The target was a bacterial cupin domain-containing protein.

Target sequence: MKIKRRSETPRATVPGSAGVTKQIIVGPDDGSDEIVLRYFSVSAGGSTPYHTHDFPHVVRIESGRGVAVNATQEEMPVAPGDYLYVAPDELHCFKNTGEDPFEFICIVPLRGELVGMPVALDDA

Starting antibody Fv, numbered sequentially along each chain: VH: QVQLVESGAEVKKPGSSVKVSCKASGGNFRLDLISWVRQAPGQGPEWMGGIVSKLDMTKYAPKFQGRVTITADDFAGTVYMELSSLRSEDTAMYYCAKTNVFSNTALKMVWGKGTTVTVSS VL: QSVLTQPPSVSAAPGQKVTISCSGSSSNSGGYVFSWYQQLPGTAPKLLIYDNNKRESGIPDRFSGSKSGTSATLGITGLQTGDEADYYCGTLDGEGWGSVVFGGGTKLTVL

Co-folded model of the target and the binder:
């Protein structure tokens, strides 16, 4: 059994995004060779890329204000303590709608960390 | 910390194939991306493909698709690259390289010493 | 078909500063992070900079990296004659996991 502390985990910028950081909290370095737990922080005005993956995501909202955006571009408000399941191939993103960081946990299969590359959104 | 040692230099005739090995020591290479990269004289490096053996997942650069096969022997700690239908243009230094793909430090590629493959008639 | 473009050569006197550019395109922009490698004559490439701006262990702080959009820059200050080498940038290809694309290289001459 390992206890992991977010404050001791390195933070990386998510390429192709503005104001999104990722931390791998639980993964292969901890002996987890089946699942990866990531912690995301989205700065004010930021969003994760709007894209699909062929693997599922399990998400829990940790803090801040935001929306989950689905395939029809419907913006569904989410709050701290909410849980989400994003099915394989489901088009989605998460947008910060507040002034504080919008933060959430995302759990994926190991191969999801390997093959998950954001698709760059068009400049607007 | 991980050390990568390629097999010895090879001289081959056009139309034949070559199989180069890379022995990885230290760490758990099964969770790393182990890649093959070549460098022709006077040119930049060229990524050929790679394997994550824990997931049994391989990827090949489009230029080499159909001619390259990358495999791993997890028990021996060894990754192999086989390049078929050799041409004189395949004369190059061939490197194995390791990238941590499941860490918070992206694109940290560490290279072996390389081995020469010469294709001449 | 990813391409990273580097100047073929740069030069400067000992003690001076140089920068080496690495330019991608939007079709290459799947490279979300850049790394830099030094290749001394007759040797394998050696990692200098990873994750855009982080130095590998043992690399002096006169080497630095930065990223702007789809472009990256390697900076070298306090040039020494031992810095004469070929320098390559690398990035992830946006066409999938594990694919890496490299620049054609920049030859640094210290005069």
């Amino acid at each position: 059994m390992k206890i992991k502390r977010r404050s001791e985990t390195p933070r990386a910028t998510v390429p192709g995004s503005a104001g999104v950081t990722k931390q791998i909290i639980v993964g292969p370095d901890d002996g987890s060779d089946e699942i990866v737990l990531r912690y995301f922080s989205v700065s004010a005005g930021g969003s994760t890329p709007y894209h699909t993956h062929d693997f599922p995501h399990v998400v829990r909202i940790e803090s801040g204000r935001g929306v989950a955006v689905n395939a029809t571009q419907e913006e569904m408000p989410v709050a701290p303590g909410d849980y989400l399941y994003v099915a394989p191939d489901e088009l989605h993103c998460f947008k910060n709608t507040g002034e504080d960081p919008f933060e959430f946990i995302c759990i994926v299969p190991l191969r999801g960390e390997l093959v998950g590359m954001p698709v760059a959104l068009d400049d607007a | 910390q991980v050390q990568l040692v390629e097999s010895g230099a090879e001289v081959k005739k056009p139309g034949s194939s070559v199989k180069v090995s890379c022995k990885a020591s230290g760490g758990n290479f099964r969770l790393d991306l182990i890649s093959w990269v070549r460098q022709a004289p006077g040119q930049g490096p060229e990524w050929m493909g790679g394997i994550v053996s824990k997931l049994d997942m391989t990827k090949y650069a489009p230029k080499f698709q159909g001619r390259v096969t990358i495999t791993a022997d997890d028990f021996a700690g060894t990754v192999y690259m086989e390049l078929s239908s050799l041409r004189s243009e395949d004369t190059a230094m061939y490197y194995c390289a390791k990238t941590n793909v499941f860490s918070n430090t992206a694109l940290k590629m560490v290279w072996g010493k390389g081995t020469t493959v010469t294709v001449s008639s | 078909q990813s391409v990273l473009t580097q100047p073929p050569s740069v030069s400067a006197a000992p003690g001076q500063k140089v920068t080496i550019s690495c330019s991608g395109s939007s079709s290459n922009s799947g490279g979300y992070v850049f790394s830099w490698y030094q290749q001394l004559p007759g040797t394998a490439p050696k990692l200098l900079i990873y994750d855009n701006n982080k130095r590998e262990s043992g690399i002096p702080d006169r080497f630095s990296g930065s990223k702007s959009g789809t472009s990256a820059t390697l900076g070298i200050t306090g040039l020494q004659t031992g810095d004469e080498a070929d320098y390559y940038c690398g990035t992830l290809d946006g066409e999938g996991w594990g694919s890496v694309v490299f620049g054609g290289g920049t030859k640094l001459t210290v005069l």

All structures and binding effects described here were predicted by a model, and none was measured experimentally.

Trial 1, S to W at position 103 of VH with Y to F at position 32 of VL, was strongly disfavored by the calculation. VH S103 had only grazed target I24 and D29, and VL Y32 had made no stable contact. The variant could not be placed reliably. Tryptophan may have been too bulky, but its effect was not isolated.

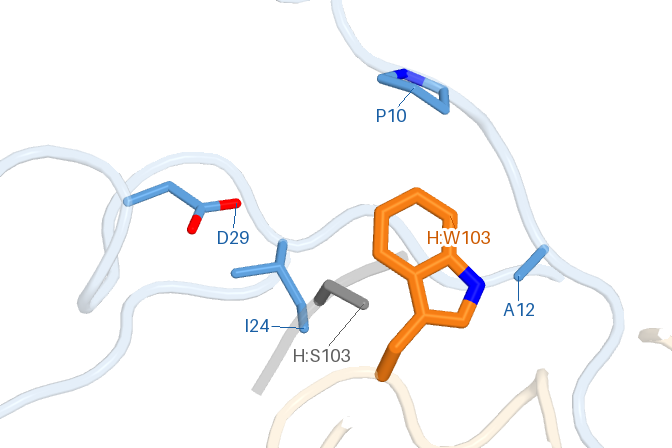
S to W at VH position 103, overlaid on the baseline pose, with the old side chain gray, the new one orange and target P10, A12, I24 and D29 blue. Here and below, any dashes link polar atoms that lie close in one sampled model; some don't hold up in repeat predictions, and the text doesn't count them.

Trial 2, G to K at position 94 and G to P at position 96 of VL, was predicted to bind about as well as the baseline and was not retained. Position 94 still lacked a stable contact, while position 96 brushed target L114 instead of M117. Such marginal involvement may explain the tolerance.

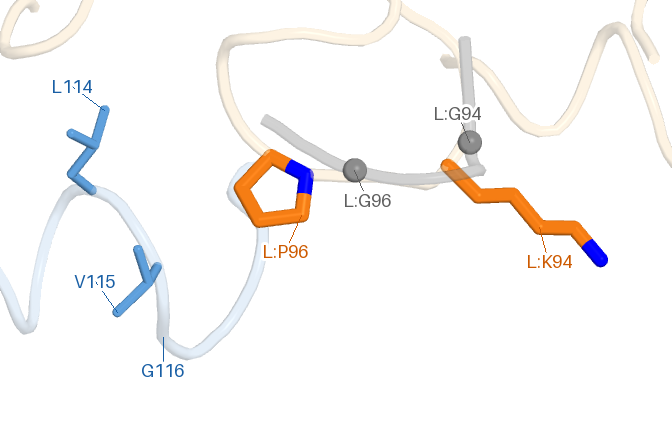
G to K at VL position 94 and G to P at position 96 near target L114, V115 and G116, with the baseline overlaid on the new pose.

Trial 3, F to R at position 102 and N to W at position 104 of VH, was predicted to bind worse. VH F102 had rested against target P28, L110, E113 and L114, while VH N104 had contacted target P10 and I24 and hydrogen-bonded to the I24 backbone. No reliable pose emerged, and a charged arginine plausibly suited the largely nonpolar phenylalanine site poorly.

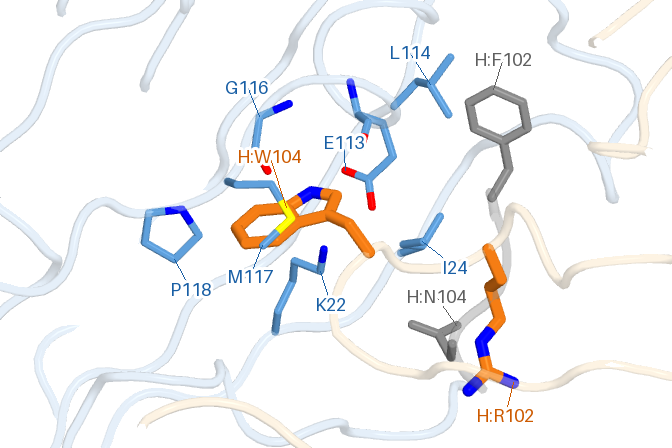
F to R at VH position 102 and N to W at position 104, overlaid on the baseline pose near target K22, I24, E113 and L114.

Trial 4, N to H at position 104 of VH with G to R at position 96 of VL, left predicted binding essentially unchanged. Histidine kept the packing against target I24 but lost the hydrogen bond and the P10 contact, and arginine only skimmed target V119. The hydrogen bond thus appeared dispensable in this pairing. The baseline was kept.

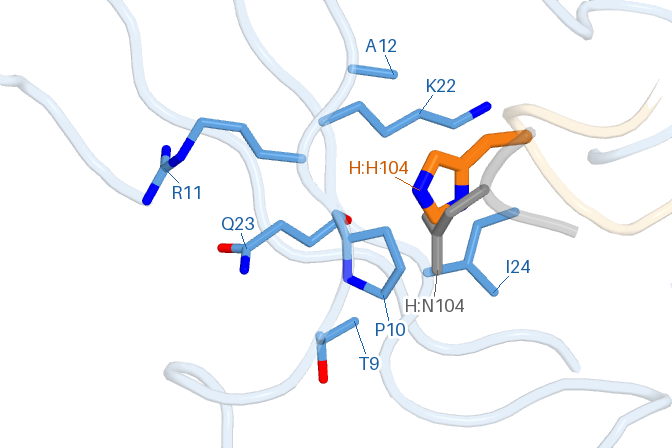
N to H at VH position 104, beside target P10, Q23 and I24.

In trial 5, S to Y at position 103 of VH with D to V at position 93 of VL was disfavored. The serine had lain lightly against target I24 and D29, and the aspartate had lacked a lasting contact. The variant's placement was uncertain, and the old contacts did not explain the loss.

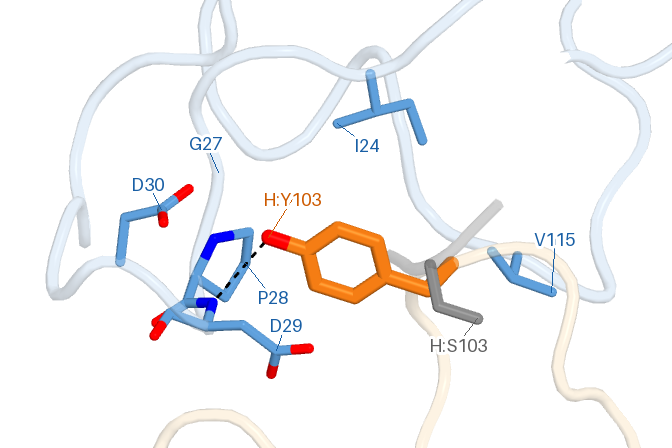
S to Y at VH position 103, near target I24, P28 and D29.

Trial 6, L to G at position 31 of VH with V to Q at position 33 of VL, was predicted to bind far worse. VH L31 had packed against target D33, whereas VL V33 had no consistent partner. Glycine removed that packing surface and may have loosened CDR-H1, although no dependable pose was available to show this.

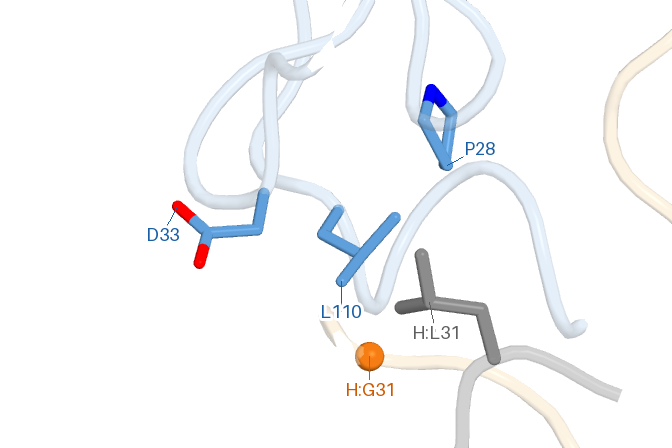
L to G at VH position 31, with target P28, D33 and L110.

In trial 7, F to M at position 102 of VH with Y to H at position 32 of VL was strongly disfavored. No convincing complex was obtained. Methionine preserved hydrophobicity, so the patch around target P28, L110 and L114 may have needed the flat ring. The VL mutation could also have contributed, despite the tyrosine's lack of stable contacts.

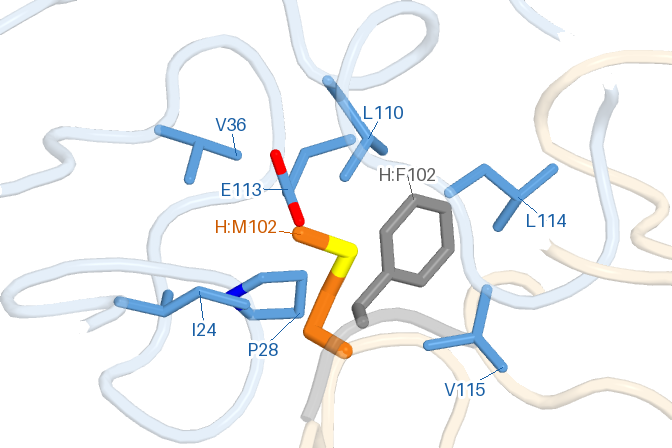
F to M at VH position 102, among target P28, V36, L110, E113 and L114.

Trial 8, V to M at position 101 and S to Y at position 103 of VH, was predicted to bind much worse. VH V101 had packed against target L114, while VH S103 had made only glancing contacts. Enlarging both neighbors of VH F102 may have disturbed its seating, but the new contacts could not be assigned.

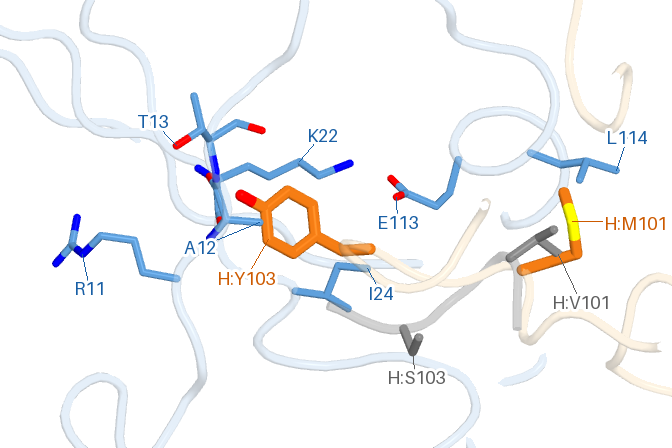
V to M at VH position 101 and S to Y at position 103, overlaid on the baseline pose near target K22, I24, E113 and L114.

Trial 9 combined F to R at position 102 with N to L at position 104 of VH and was heavily disfavored. The variant had no well-defined pose. It lacked both the ring that had met target L110 and L114 and the amide that had bonded to target I24. As in trial 3, placing a charge at a nonpolar patch was a plausible cost.

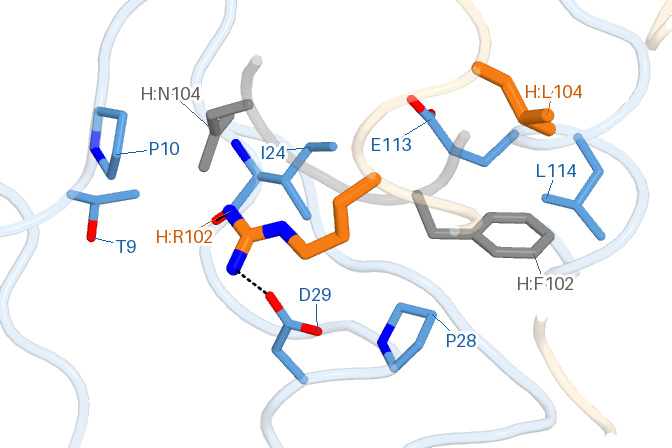
F to R at VH position 102 and N to L at position 104, with target P10, I24, P28 and L114.

Trial 10, V to G at position 52 of VH with Y to E at position 32 of VL, was predicted to bind far worse. Only the valine had held a stable contact, with target L114. Its removal probably thinned the hydrophobic cluster there, although the uncertain pose and the added VL charge left the cause open.

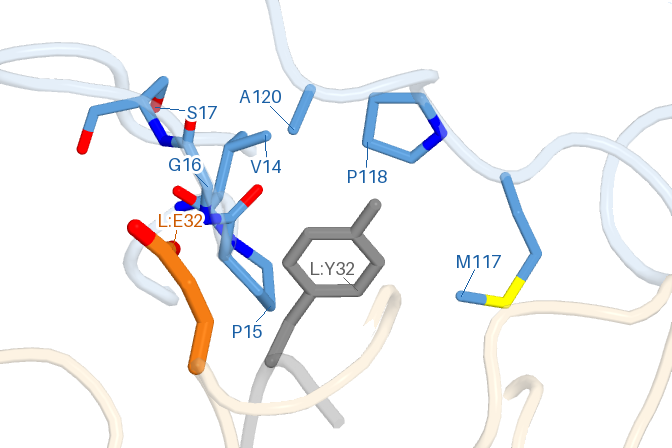
Y to E at VL position 32, overlaid on the baseline pose near target P15, G16, M117 and P118.

In trial 11, S to G at position 103 of VH with G to L at position 94 of VL was disfavored by the calculation. Neither original residue had engaged the target firmly, and the variant was not confidently positioned. Adding one glycine and removing another may have altered loop conformations.

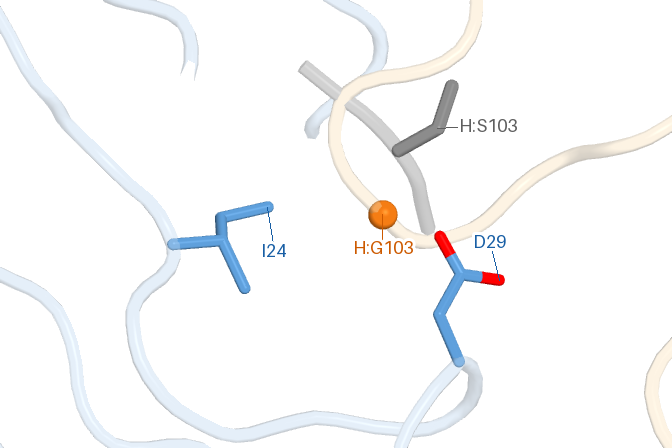
S to G at VH position 103, beside target I24 and D29.

Trial 12, K to G at position 54 and S to G at position 103 of VH, was predicted to bind much worse. VH K54 had packed against target D33 and formed a salt bridge with it. No trustworthy pose resulted, possibly reflecting that loss or added flexibility in two loops.

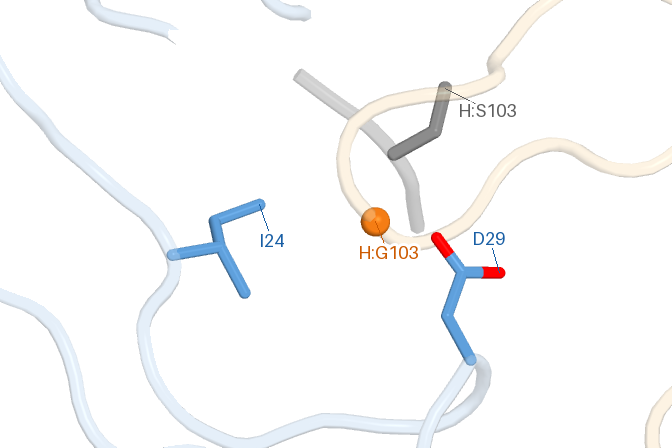
S to G at VH position 103, with target I24 and D29.

Trial 13, K to G at position 54 of VH with W to S at position 97 of VL, was predicted to bind better and became the baseline. The salt bridge to target D33 disappeared, and where tryptophan had packed against target L114 and V115, serine merely grazed P118 and V119. The pose shifted, however. VH L31, L33 and M57 gained packing against target L110, M117 and R111, respectively, while VH F102 lost target L114. Removing two large side chains may have allowed a better overall fit, though neither mutation could be credited alone. The salt bridge was evidently not essential in this combination.

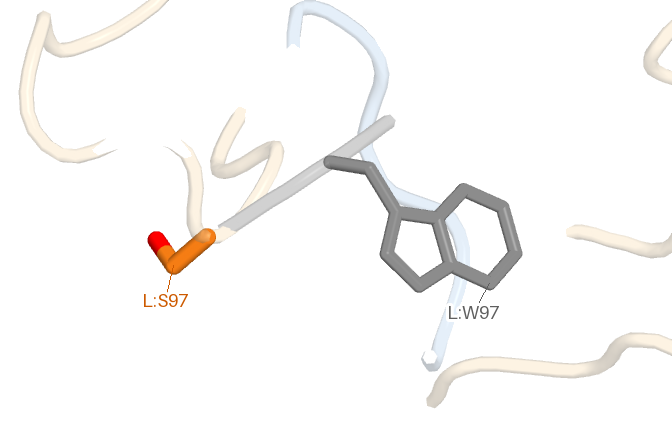
W to S at VL position 97, with the earlier binder overlaid on the new pose and no target residue close enough to be drawn.

Trial 14, N to S at position 100 of VH with V to I at position 33 of VL, was strongly disfavored. In the new baseline, VH N100 hydrogen-bonded to target D29, and VL V33 sat against target T13 and P15. Serine may have been too short or isoleucine too large, but the variant gave no reliable geometry to distinguish these possibilities.

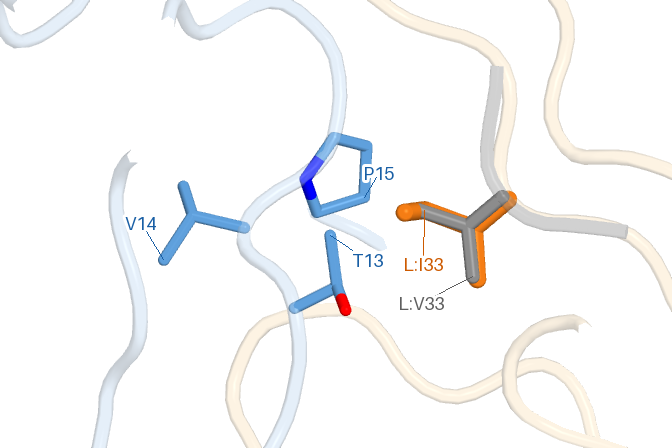
V to I at VL position 33, overlaid on the baseline pose beside target T13, V14 and P15.

Trial 15, D to R at position 93 and S to M at position 97 of VL, was favored by the calculation, and both mutations were carried forward. Unlike the unengaged aspartate, arginine packed against target L121 and formed a backbone-to-backbone hydrogen bond with V119. Methionine replaced the serine's faint contacts with packing and a similar backbone bond to target L114.

The pose moved again. VH F102 regained target L114, VL Y32 met target L121, and VL E95 formed a salt bridge with target K22. VH L33, L55 and K59 lost their respective contacts with target M117, R111 and P118. The long, flexible new side chains probably suited the target leucines, and could have promoted the backbone bonds only indirectly.

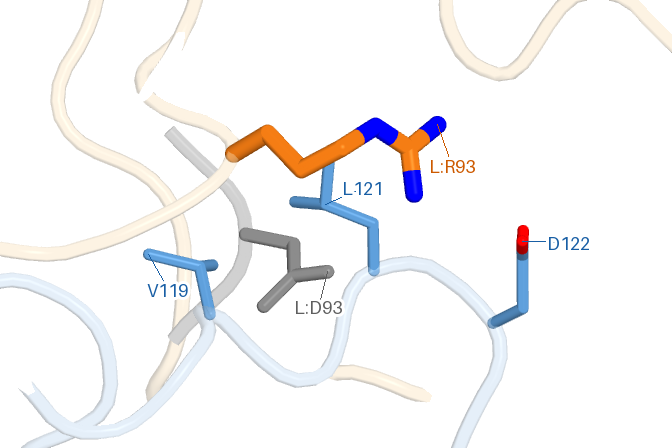
D to R at VL position 93, with target V119, L121 and D122.

Trial 16, G to D at position 30 and E to D at position 95 of VL, was neither favored nor disfavored and was not adopted. Position 30 went from brushing target G16 and S17 to packing against A18. The shorter acid at position 95 exchanged target P15 and the K22 salt bridge for A120. VL V3 and Y32 gained contacts with target D122, including a hydrogen bond from the tyrosine, while VH L55 and F102 lost target L114 and VL R93 lost its backbone bond. These changes apparently offset one another.

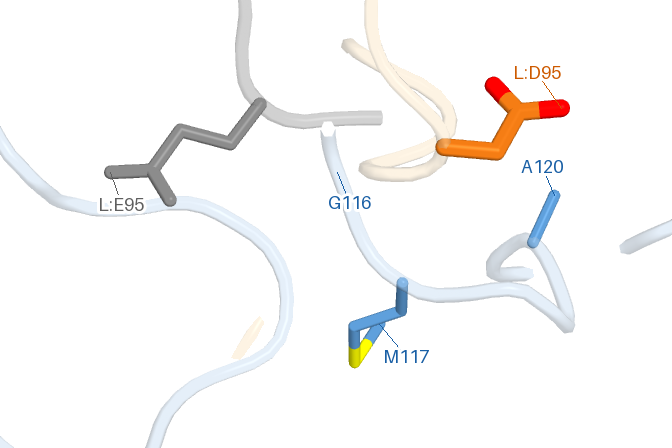
E to D at VL position 95 near target G116, M117 and A120, with the baseline overlaid on the new pose.

The best design came from trial 15 and carried K to G at position 54 of VH, D to R at position 93 of VL and W to M at position 97 of VL. It was predicted to bind far better than the starting antibody, with moderate confidence in the modelled interface.

Final sequence: VH: QVQLVESGAEVKKPGSSVKVSCKASGGNFRLDLISWVRQAPGQGPEWMGGIVSGLDMTKYAPKFQGRVTITADDFAGTVYMELSSLRSEDTAMYYCAKTNVFSNTALKMVWGKGTTVTVSS VL: QSVLTQPPSVSAAPGQKVTISCSGSSSNSGGYVFSWYQQLPGTAPKLLIYDNNKRESGIPDRFSGSKSGTSATLGITGLQTGDEADYYCGTLRGEGMGSVVFGGGTKLTVL

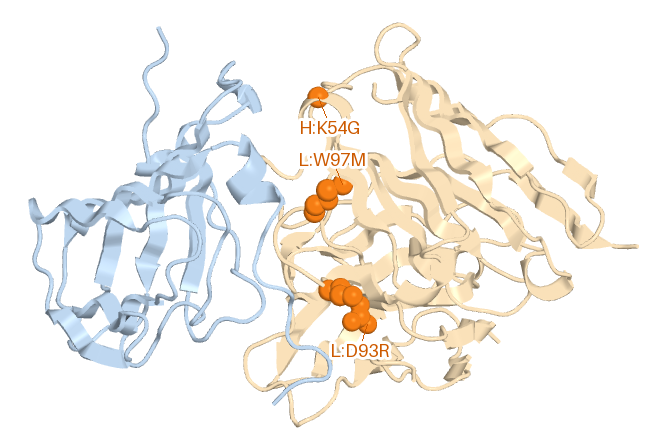
The whole final complex, with the target pale blue, the binder pale orange and side chains differing from the start as orange spheres.

Overall, the predictions favored a hydrophobic cluster around target L110 and L114, supplied by VH L31, V52, L55, M57, V101 and F102 and by VL M97. Beside it, the amides of VH N100 and N104 bonded to target D29 and the I24 backbone, with histidine tolerated at position 104. VL V33 and L92 provided aliphatic packing against target P15, and VL D51 hydrogen-bonded to target T13. The ring of VL Y32 and the long side chain of VL R93 helped cover target L121.

The calculations favored glycine at VH position 54 together with a residue smaller than tryptophan at VL position 97, and neither salt bridge appeared indispensable. They disfavored every variant that replaced VH F102 or S103, reduced VH L31 or V52 to glycine, or altered VH N100 or VL V33. Because all mutations were made in pairs, these preferences for individual positions remained inferences.